Scientist: The target is a bacterial dinitrogenase iron-molybdenum cofactor biosynthesis domain-containing protein: MKIAVPVKEKSLTSEVDDRFARAAFIAIYDIENETVEFLENEAIQAHGAGPKMVEALSKKGTNILIAKSVGQNAFTAINQTGIKVYLAKDGTAEENIKSVIEGTATELKEPRPSSH

The starting nanobody, numbered sequentially, is: EVQLVESGGGLVQTGGSLRLSCTASGSISRFYFIGWYRQVPGTQYELVAGIYRNGALTYEDSVKGRFTISRDNAKNTLYLQMNSLKPEDTGMYYCAGLILGEEDMSWGQGTQVTVSS

Predicted complex (target, then binder):
Amino acid sequence: MKIAVPVKEKSLTSEVDDRFARAAFIAIYDIENETVEFLENEAIQAHGAGPKMVEALSKKGTNILIAKSVGQNAFTAINQTGIKVYLAKDGTAEENIKSVIEGTATELKEPRPSSH
Amino acid sequence: EVQLVESGGGLVQTGGSLRLSCTASGSISRFYFIGWYRQVPGTQYELVAGIYRNGALTYEDSVKGRFTISRDNAKNTLYLQMNSLKPEDTGMYYCAGLILGEEDMSWGQGTQVTVSS
Repeated sequence: MKIAVPVKEKSLTSEVDDRFARAAFIAIYDIENETVEFLENEAIQAHGAGPKMVEALSKKGTNILIAKSVGQNAFTAINQTGIKVYLAKDGTAEENIKSVIEGTATELKEPRPSSH
Repeated sequence: EVQLVESGGGLVQTGGSLRLSCTASGSISRFYFIGWYRQVPGTQYELVAGIYRNGALTYEDSVKGRFTISRDNAKNTLYLQMNSLKPEDTGMYYCAGLILGEEDMSWGQGTQVTVSS
């Protein structure tokens, strides 16, 4: 099972980035192998960044996304791929990954725009 | 599919002890994380204690020093030793965990723990 988290730096100790589609990096944690891969977001300036990032996560075999916000277009794309979304808490990517594994995270069932 | 069956709940006085057991129908070693959860009706589930596959432990702060989680892989059983029980420990206790390769947790049916003053 693979869990994706938008991050500010290439580290699991990085804070979760506020915006999914505009994060510089996405951490992809593989639970079974206990390994992490980092995707660099090359489409940050591109039109339709959210759906393009969802496609990239799907190609990586991502099962779960942890995010503070997900726009309508990105959320629609996520539902079409079968990726589940959990609401990120303040803190690190590692802390949020543990919340999902431990079953204490809240599933996001509708879009949640960023606060700004 | 792995089934989880809890036992050992009951009524106990403040300061008393109980030992909960959770038997898995398959190998308990298939869980990446397995633990005990509790719920008072009308509230959210609360993780009480858990064990990762690598042996790392987690405890809720309010039970540290009073509760001990353990795992017996040969018996496919998870245990929760509960000592120095308090009325606030009252609730339905569930065994639940995340199996490698699955997205959803597997849940038992629960066992009631009632601590009288």

Colleague: All structures and effects here come from prediction, with no binding measured.

Scientist: The first step is p.Tyr52Gln, in the binder's CDR2. What happens?

Colleague: Tyr52 lies against target Ile101 and Glu102 and hydrogen-bonds to Glu102. The predicted effect is strongly negative, leaving no reliable binding mode. Glutamine can donate a hydrogen bond, but probably cannot replace the ring's packing.

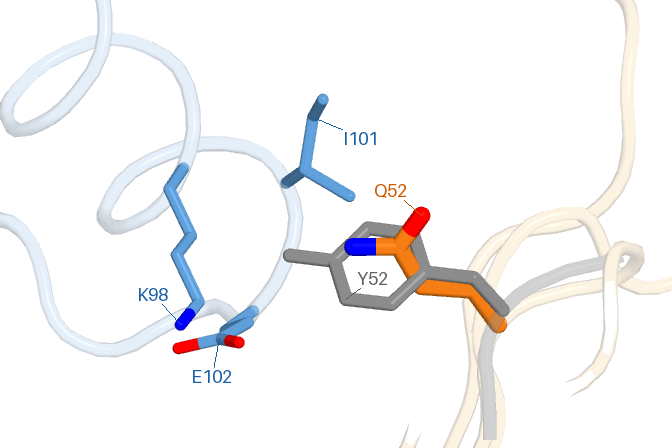
The p.Tyr52Gln substitution, old side chain gray and new orange, with target Lys98, Ile101 and Glu102 in blue. Throughout, dashed lines are the polar contacts of just the one model drawn; the discussion ignores those that don't recur across predictions.

Scientist: What about p.Tyr52Phe, which keeps the ring?

Colleague: It removes only the hydroxyl, the likely donor to target Glu102. Predicted affinity is far lower, and the placement is uncertain. Packing alone seems insufficient.

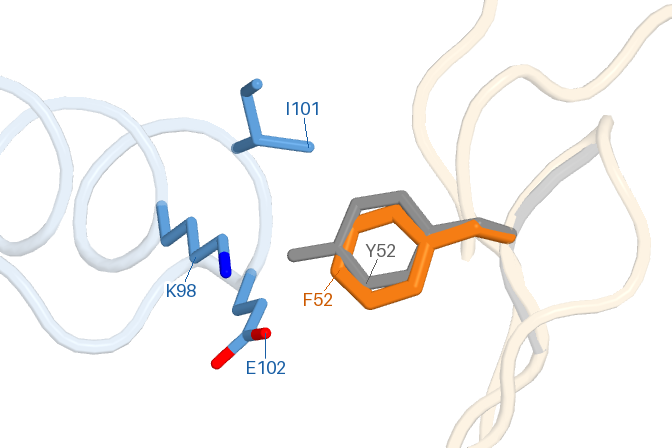
The p.Tyr52Phe variant on the parent's pose, with target Ile101 and Glu102.

Scientist: And p.Tyr52Glu, at the same Ile101 and Glu102 contact?

Colleague: That is computed to be highly unfavorable, without a dependable pose. Besides losing the ring, it would put a negative charge beside the target's glutamate.

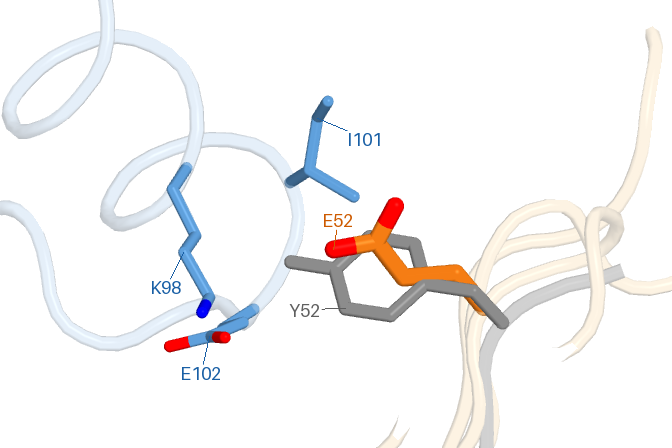
The p.Tyr52Glu substitution near target Ile101 and Glu102.

Scientist: How does p.Tyr52Thr do, offering its own hydroxyl?

Colleague: It is predicted to be severely deleterious, and the complex is poorly defined. Threonine is presumably too short to cover target Ile101 or reach Glu102.

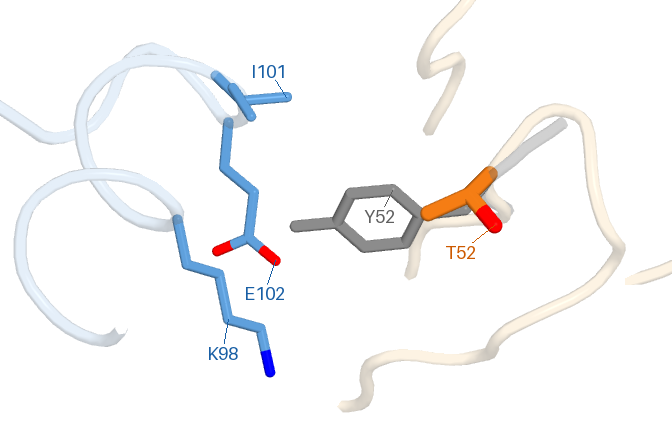
The p.Tyr52Thr substitution near target Ile101 and Glu102.

Scientist: In CDR3, what does p.Met105Asp do?

Colleague: Met105 only grazes target Glu102 and Gly103. Predicted affinity is much lower, with no convincing arrangement. Glu102 and the backbone carbonyls at this helix end may repel a carboxylate.

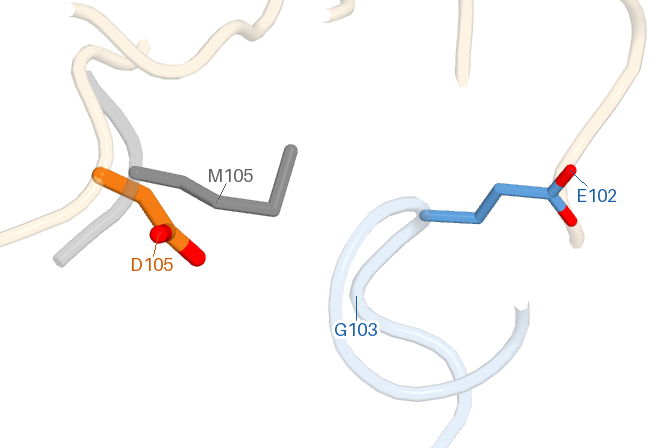
The p.Met105Asp variant on the parent's pose, with target Glu102 and Gly103.

Scientist: Suppose p.Arg53Tyr and p.Thr58Ile in CDR2 come with p.Leu100Lys in CDR3.

Colleague: Arg53 forms a salt bridge with target Glu34 and bonds to Glu32's backbone. Thr58 brushes Glu102, and Leu100 rests on Glu32. Together, the predicted effect is negative. Tyr53 hydrogen-bonds to Glu34 and Ile31's backbone, while Ile58 and Lys100 make only faint contact. Binder Tyr32 gains target Glu32 but loses Ile101. The missing salt bridge may matter, though it isn't isolated.

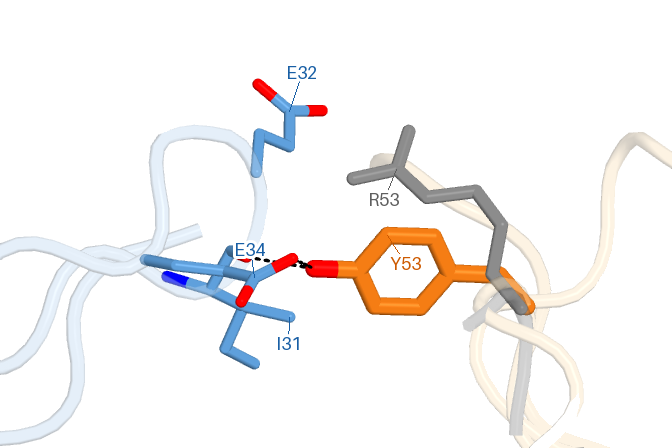
The p.Arg53Tyr substitution with target Ile31, Glu32 and Glu34.

Scientist: What of p.Tyr32Asp, p.Tyr52Leu and p.Met105Leu together?

Colleague: Tyr32, in CDR1, covers target Ile31 and Ile101, while Tyr52 and Met105 sit by Glu102. The set is computed to be very unfavorable and yields no trustworthy pose. Losing Tyr52 could suffice, although aspartate also seems ill suited to the isoleucines.

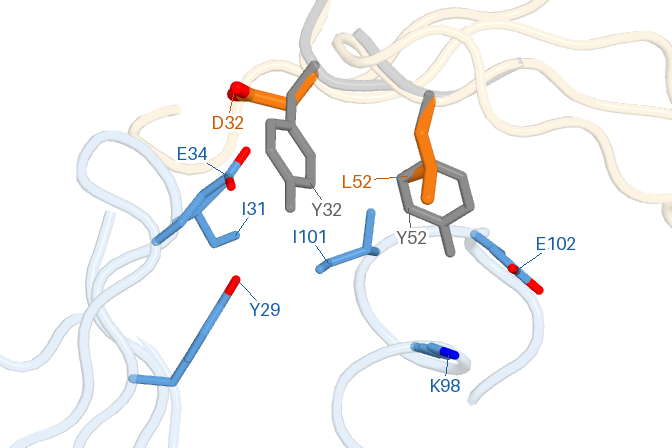
The p.Tyr52Leu and p.Tyr32Asp substitutions on the parent's pose, with target Ile31, Ile101 and Glu102.

Scientist: And p.Tyr32His alone, against those isoleucines?

Colleague: It is predicted to be neutral, so the parent stays. His32 keeps target Ile31 but loses Ile101, suggesting that the latter contact is dispensable from this position.

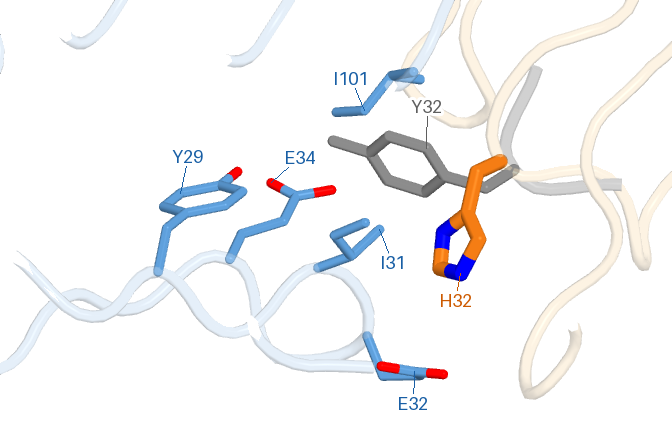
The p.Tyr32His substitution with target Ile31 and Ile101.

Scientist: How about p.Tyr52Asp, replacing the ring on target Ile101 and Glu102?

Colleague: The predicted effect is sharply negative, with no settled binding mode. Like the other replacements, aspartate cannot combine a ring with a donor, which is apparently what this spot needs.

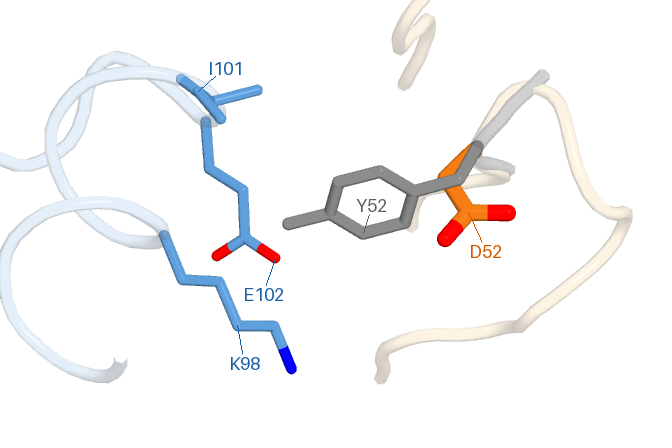
The p.Tyr52Asp substitution near target Ile101 and Glu102.

Scientist: Take p.Tyr32Phe, p.Arg53Ile and p.Glu103Asn.

Colleague: Tyr32 covers the isoleucines, and Arg53 pairs with target Glu34. Glu103, in CDR3, touches target Met1 and hydrogen-bonds to Asn63. Predicted affinity is far lower, and the pose is unreliable. Isoleucine cannot make arginine's polar bonds, but any of the substitutions could contribute.

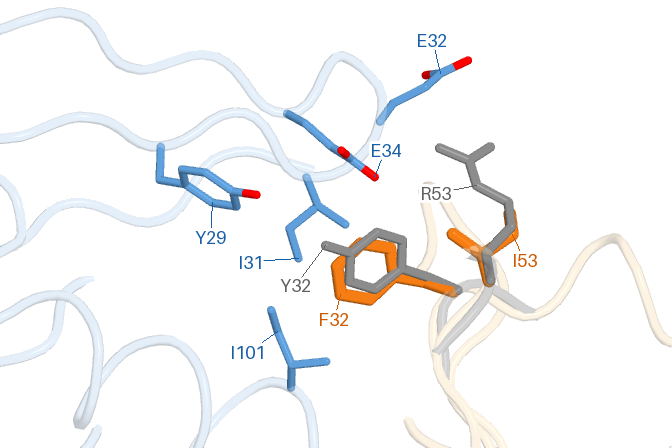
The p.Tyr32Phe and p.Arg53Ile substitutions on the parent's pose, with target Ile31, Glu34 and Ile101.

Scientist: What about p.Tyr32Trp, p.Tyr52Arg and p.Arg53Tyr?

Colleague: The original residues span target Ile31, Ile101, Glu102 and Glu34. This combination is predicted to be strongly deleterious, with no credible placement. Arginine could in principle pair with Glu102, but here it probably doesn't make up for Tyr52, and the other changes cloud the cause.

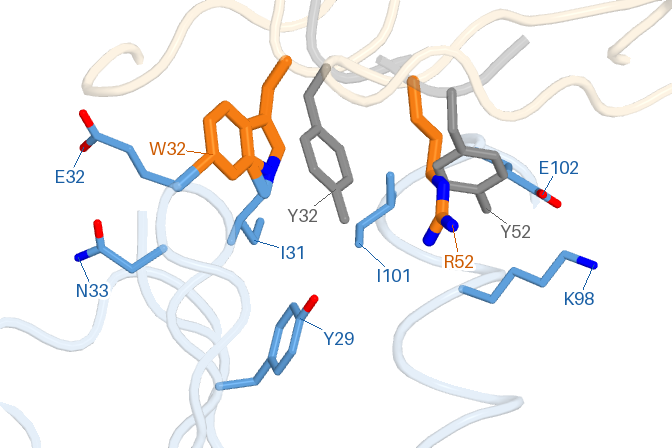
The p.Tyr32Trp and p.Tyr52Arg substitutions with target Ile31, Ile101 and Glu102.

Scientist: And p.Glu103Val, where the glutamate meets target Met1 and Asn63?

Colleague: Predicted affinity is higher, and this becomes the parent. Val103 gives up the hydrogen bond but nestles against Met1, Asn63 and now Lys84. A compact nonpolar group likely suits the methionine and lysine's hydrocarbon stem, and avoids partly burying a charge.

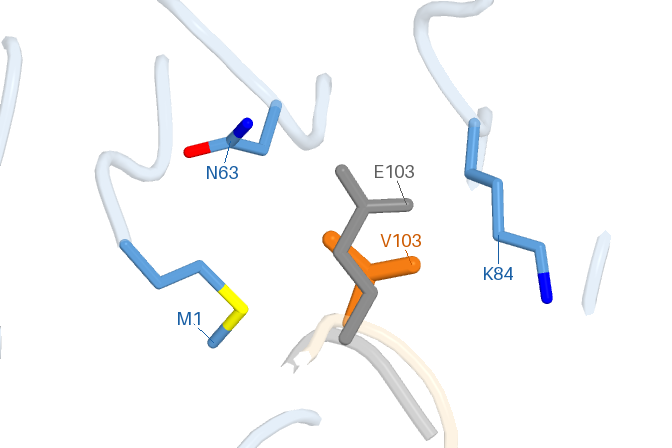
The p.Glu103Val substitution with target Met1, Asn63 and Lys84.

Scientist: What follows from p.Asn54Asp, p.Leu98Asp and p.Asp104Ala?

Colleague: Asn54, in CDR2, skims target Glu34. In CDR3, Leu98 contacts Met1 and Ile101, and Asp104 forms a salt bridge with Lys84. The result is computed to be highly unfavorable, with no clear pose. Repulsion from Glu34, a charge in a nonpolar patch and the lost bridge are all plausible causes.

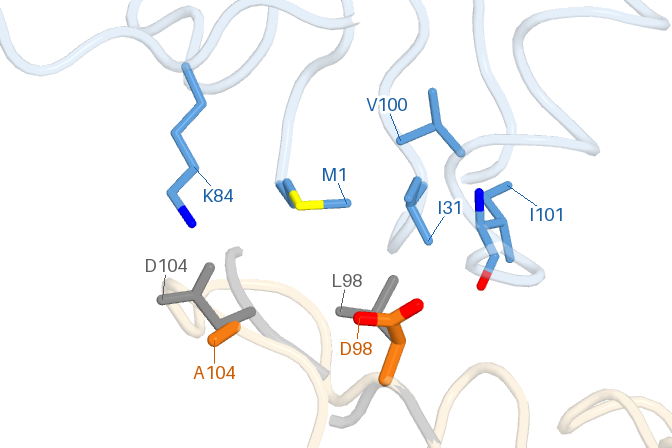
The p.Leu98Asp and p.Asp104Ala substitutions on the parent's pose, with target Met1, Lys84 and Ile101.

Scientist: Consider p.Tyr32Val, p.Leu98Val and p.Met105Thr.

Colleague: Tyr32 and Leu98 share target Ile101, and Met105 lies at the edge by Glu102. The predicted effect is negative. Val32 keeps only Ile31, Val98 hardly reaches Met1 or Ile101, and Thr105 has no lasting contact. Shrinking them together probably leaves the interface underfilled.

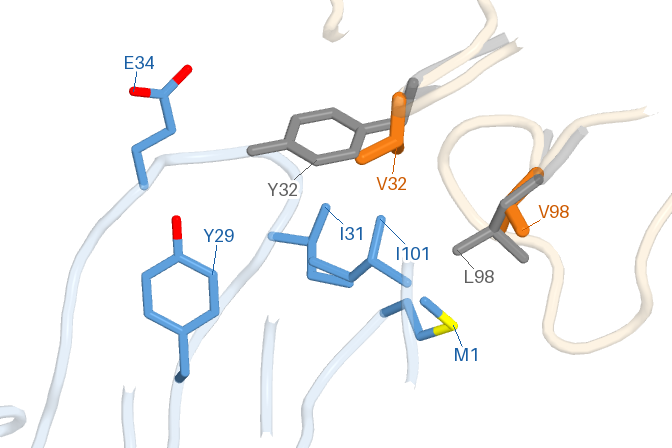
The p.Tyr32Val and p.Leu98Val substitutions with target Met1, Ile31 and Ile101.

Scientist: What about p.Tyr32Lys, p.Leu98Phe and p.Val103Ser?

Colleague: The parent's residues cover the patch around target Ile31, Ile101 and Met1. The change is predicted to be deleterious. Lys32 gains a salt bridge to Glu34, and Phe98 reaches Ile31, Ile64 and Ile101. However, Ser103 keeps only Lys84, and binder Tyr52 slips off Ile101. Those losses may outweigh the gains.

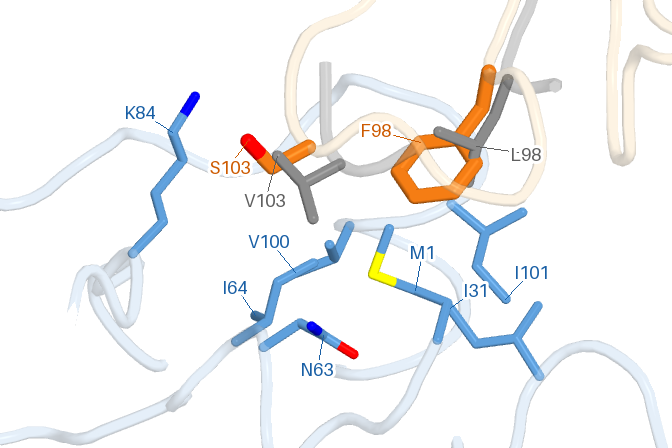
The p.Leu98Phe and p.Val103Ser substitutions with target Met1, Ile64, Lys84 and Ile101.

Scientist: And p.Tyr32Phe, p.Phe33Val and p.Leu100Asp?

Colleague: Tyr32 lies on the isoleucines, its CDR1 neighbor Phe33 on target Ile101 and Glu102, and Leu100 on Glu32. Predicted affinity is much lower, and no pose is convincing. Losing Phe33's ring or bringing an acid toward Glu32 could each be responsible.

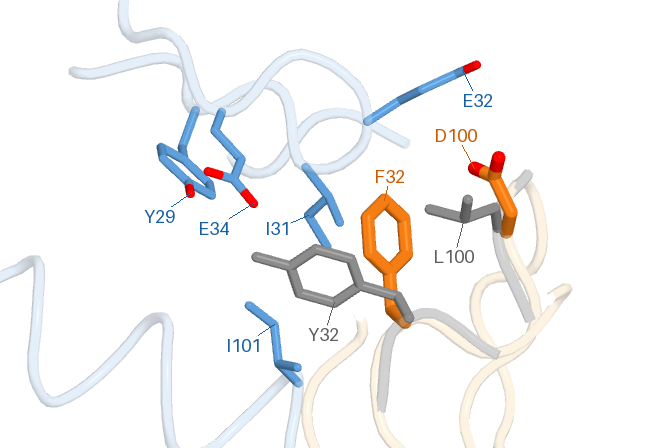
The p.Tyr32Phe and p.Leu100Asp substitutions on the parent's pose, with target Ile31, Glu32 and Ile101.

Scientist: How does p.Thr58Asn fare, where threonine lightly touches target Glu102?

Colleague: The predicted effect is negligible, and the parent is kept. Asn58 hydrogen-bonds to Glu102, while binder Leu98 loses target Met1. The new bond may do little more than replace one with water.

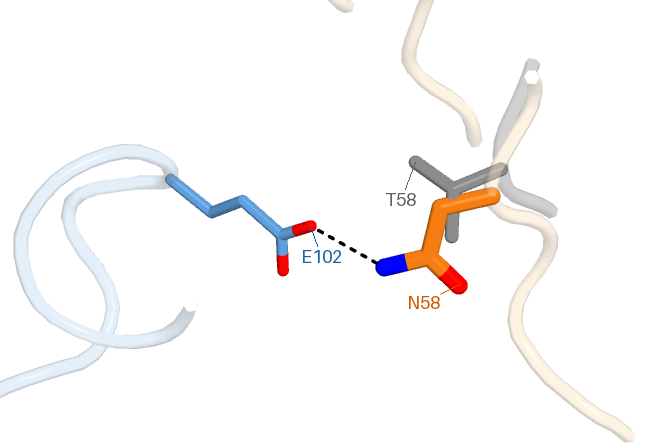
The p.Thr58Asn substitution with target Glu102.

Scientist: What about p.Leu100Pro, p.Gly101Asn and p.Met105Arg, all in CDR3?

Colleague: Leu100 rests on target Glu32, Gly101 has no regular partner, and Met105 grazes Glu102 and Gly103. The set is computed to be favorable and becomes the parent. Pro100 lies against Ile31 and Glu32 and makes a backbone hydrogen bond with Met1's backbone, while Asn101 brushes Met1 and Glu32. Arg105 bonds to the backbone of target Val100 and Ile101, and binder Tyr32 gains Glu34. Proline may stiffen the loop, and arginine may cap the helix end where aspartate fared badly, but neither is isolated.

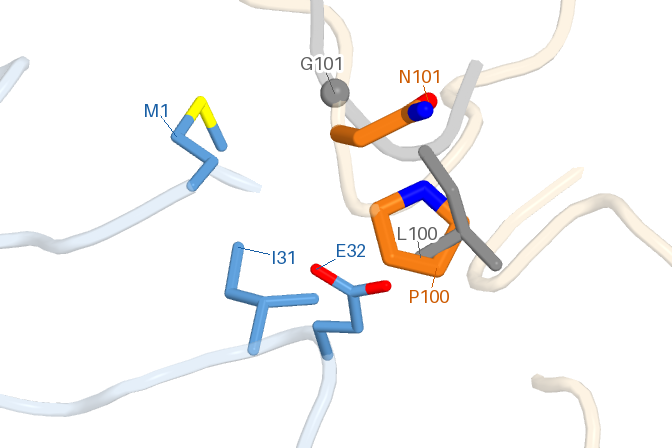
The p.Leu100Pro and p.Gly101Asn substitutions with target Met1, Ile31 and Glu32.

Scientist: And p.Ile99Lys, in the same loop?

Colleague: Ile99 makes no sustained contact with the target. The substitution is predicted to be beneficial and is kept. Lys99 makes none either, and binder Leu98 loses target Met1, so the contacts don't explain the gain.

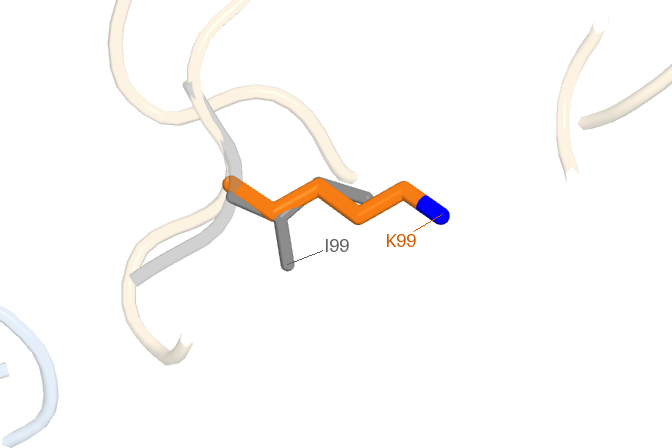
The p.Ile99Lys substitution, with no target residue close enough to show.

Scientist: Which design comes out best overall?

Colleague: The one carrying p.Ile99Lys, p.Leu100Pro, p.Gly101Asn, p.Glu103Val and p.Met105Arg. Its predicted affinity is far higher than the starting design's, and its interface is confidently modelled.

Its sequence is: EVQLVESGGGLVQTGGSLRLSCTASGSISRFYFIGWYRQVPGTQYELVAGIYRNGALTYEDSVKGRFTISRDNAKNTLYLQMNSLKPEDTGMYYCAGLKPNEVDRSWGQGTQVTVSS

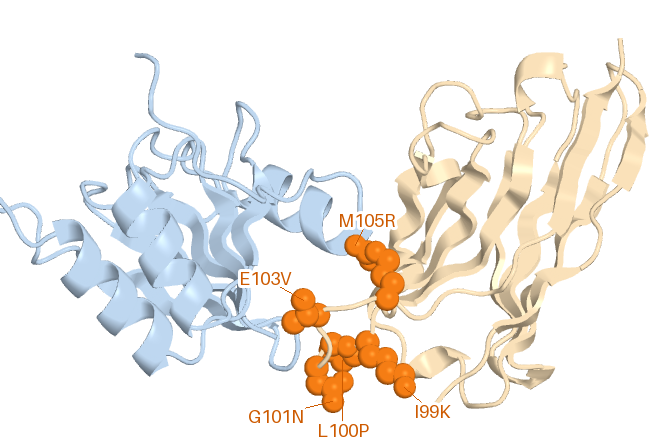
The final complex, target pale blue and binder pale orange, with changed side chains as orange spheres.

Scientist: So what does this target want from a binder?

Colleague: The predictions favor enclosing target Ile101 and Glu102. Binder Tyr52 supplies a ring and a donor there, and no replacement tried was tolerated. Phe33 and Leu98 add nonpolar packing, as does framework Leu47, while framework Tyr37 bonds to Glu102's backbone. Position 32 accepts tyrosine or histidine against target Ile31.

In CDR3, they favor a small nonpolar residue at 103 and, as a group, Pro100, Asn101 and Arg105. Lys99 helps for unclear reasons. Keeping binder Arg53 and Asp104, the latter paired with target Lys84, looks prudent, although neither was changed alone. The predictions argue against new acids near target Glu32, Glu34 or Glu102, and against shrinking or charging the nonpolar core around Ile101.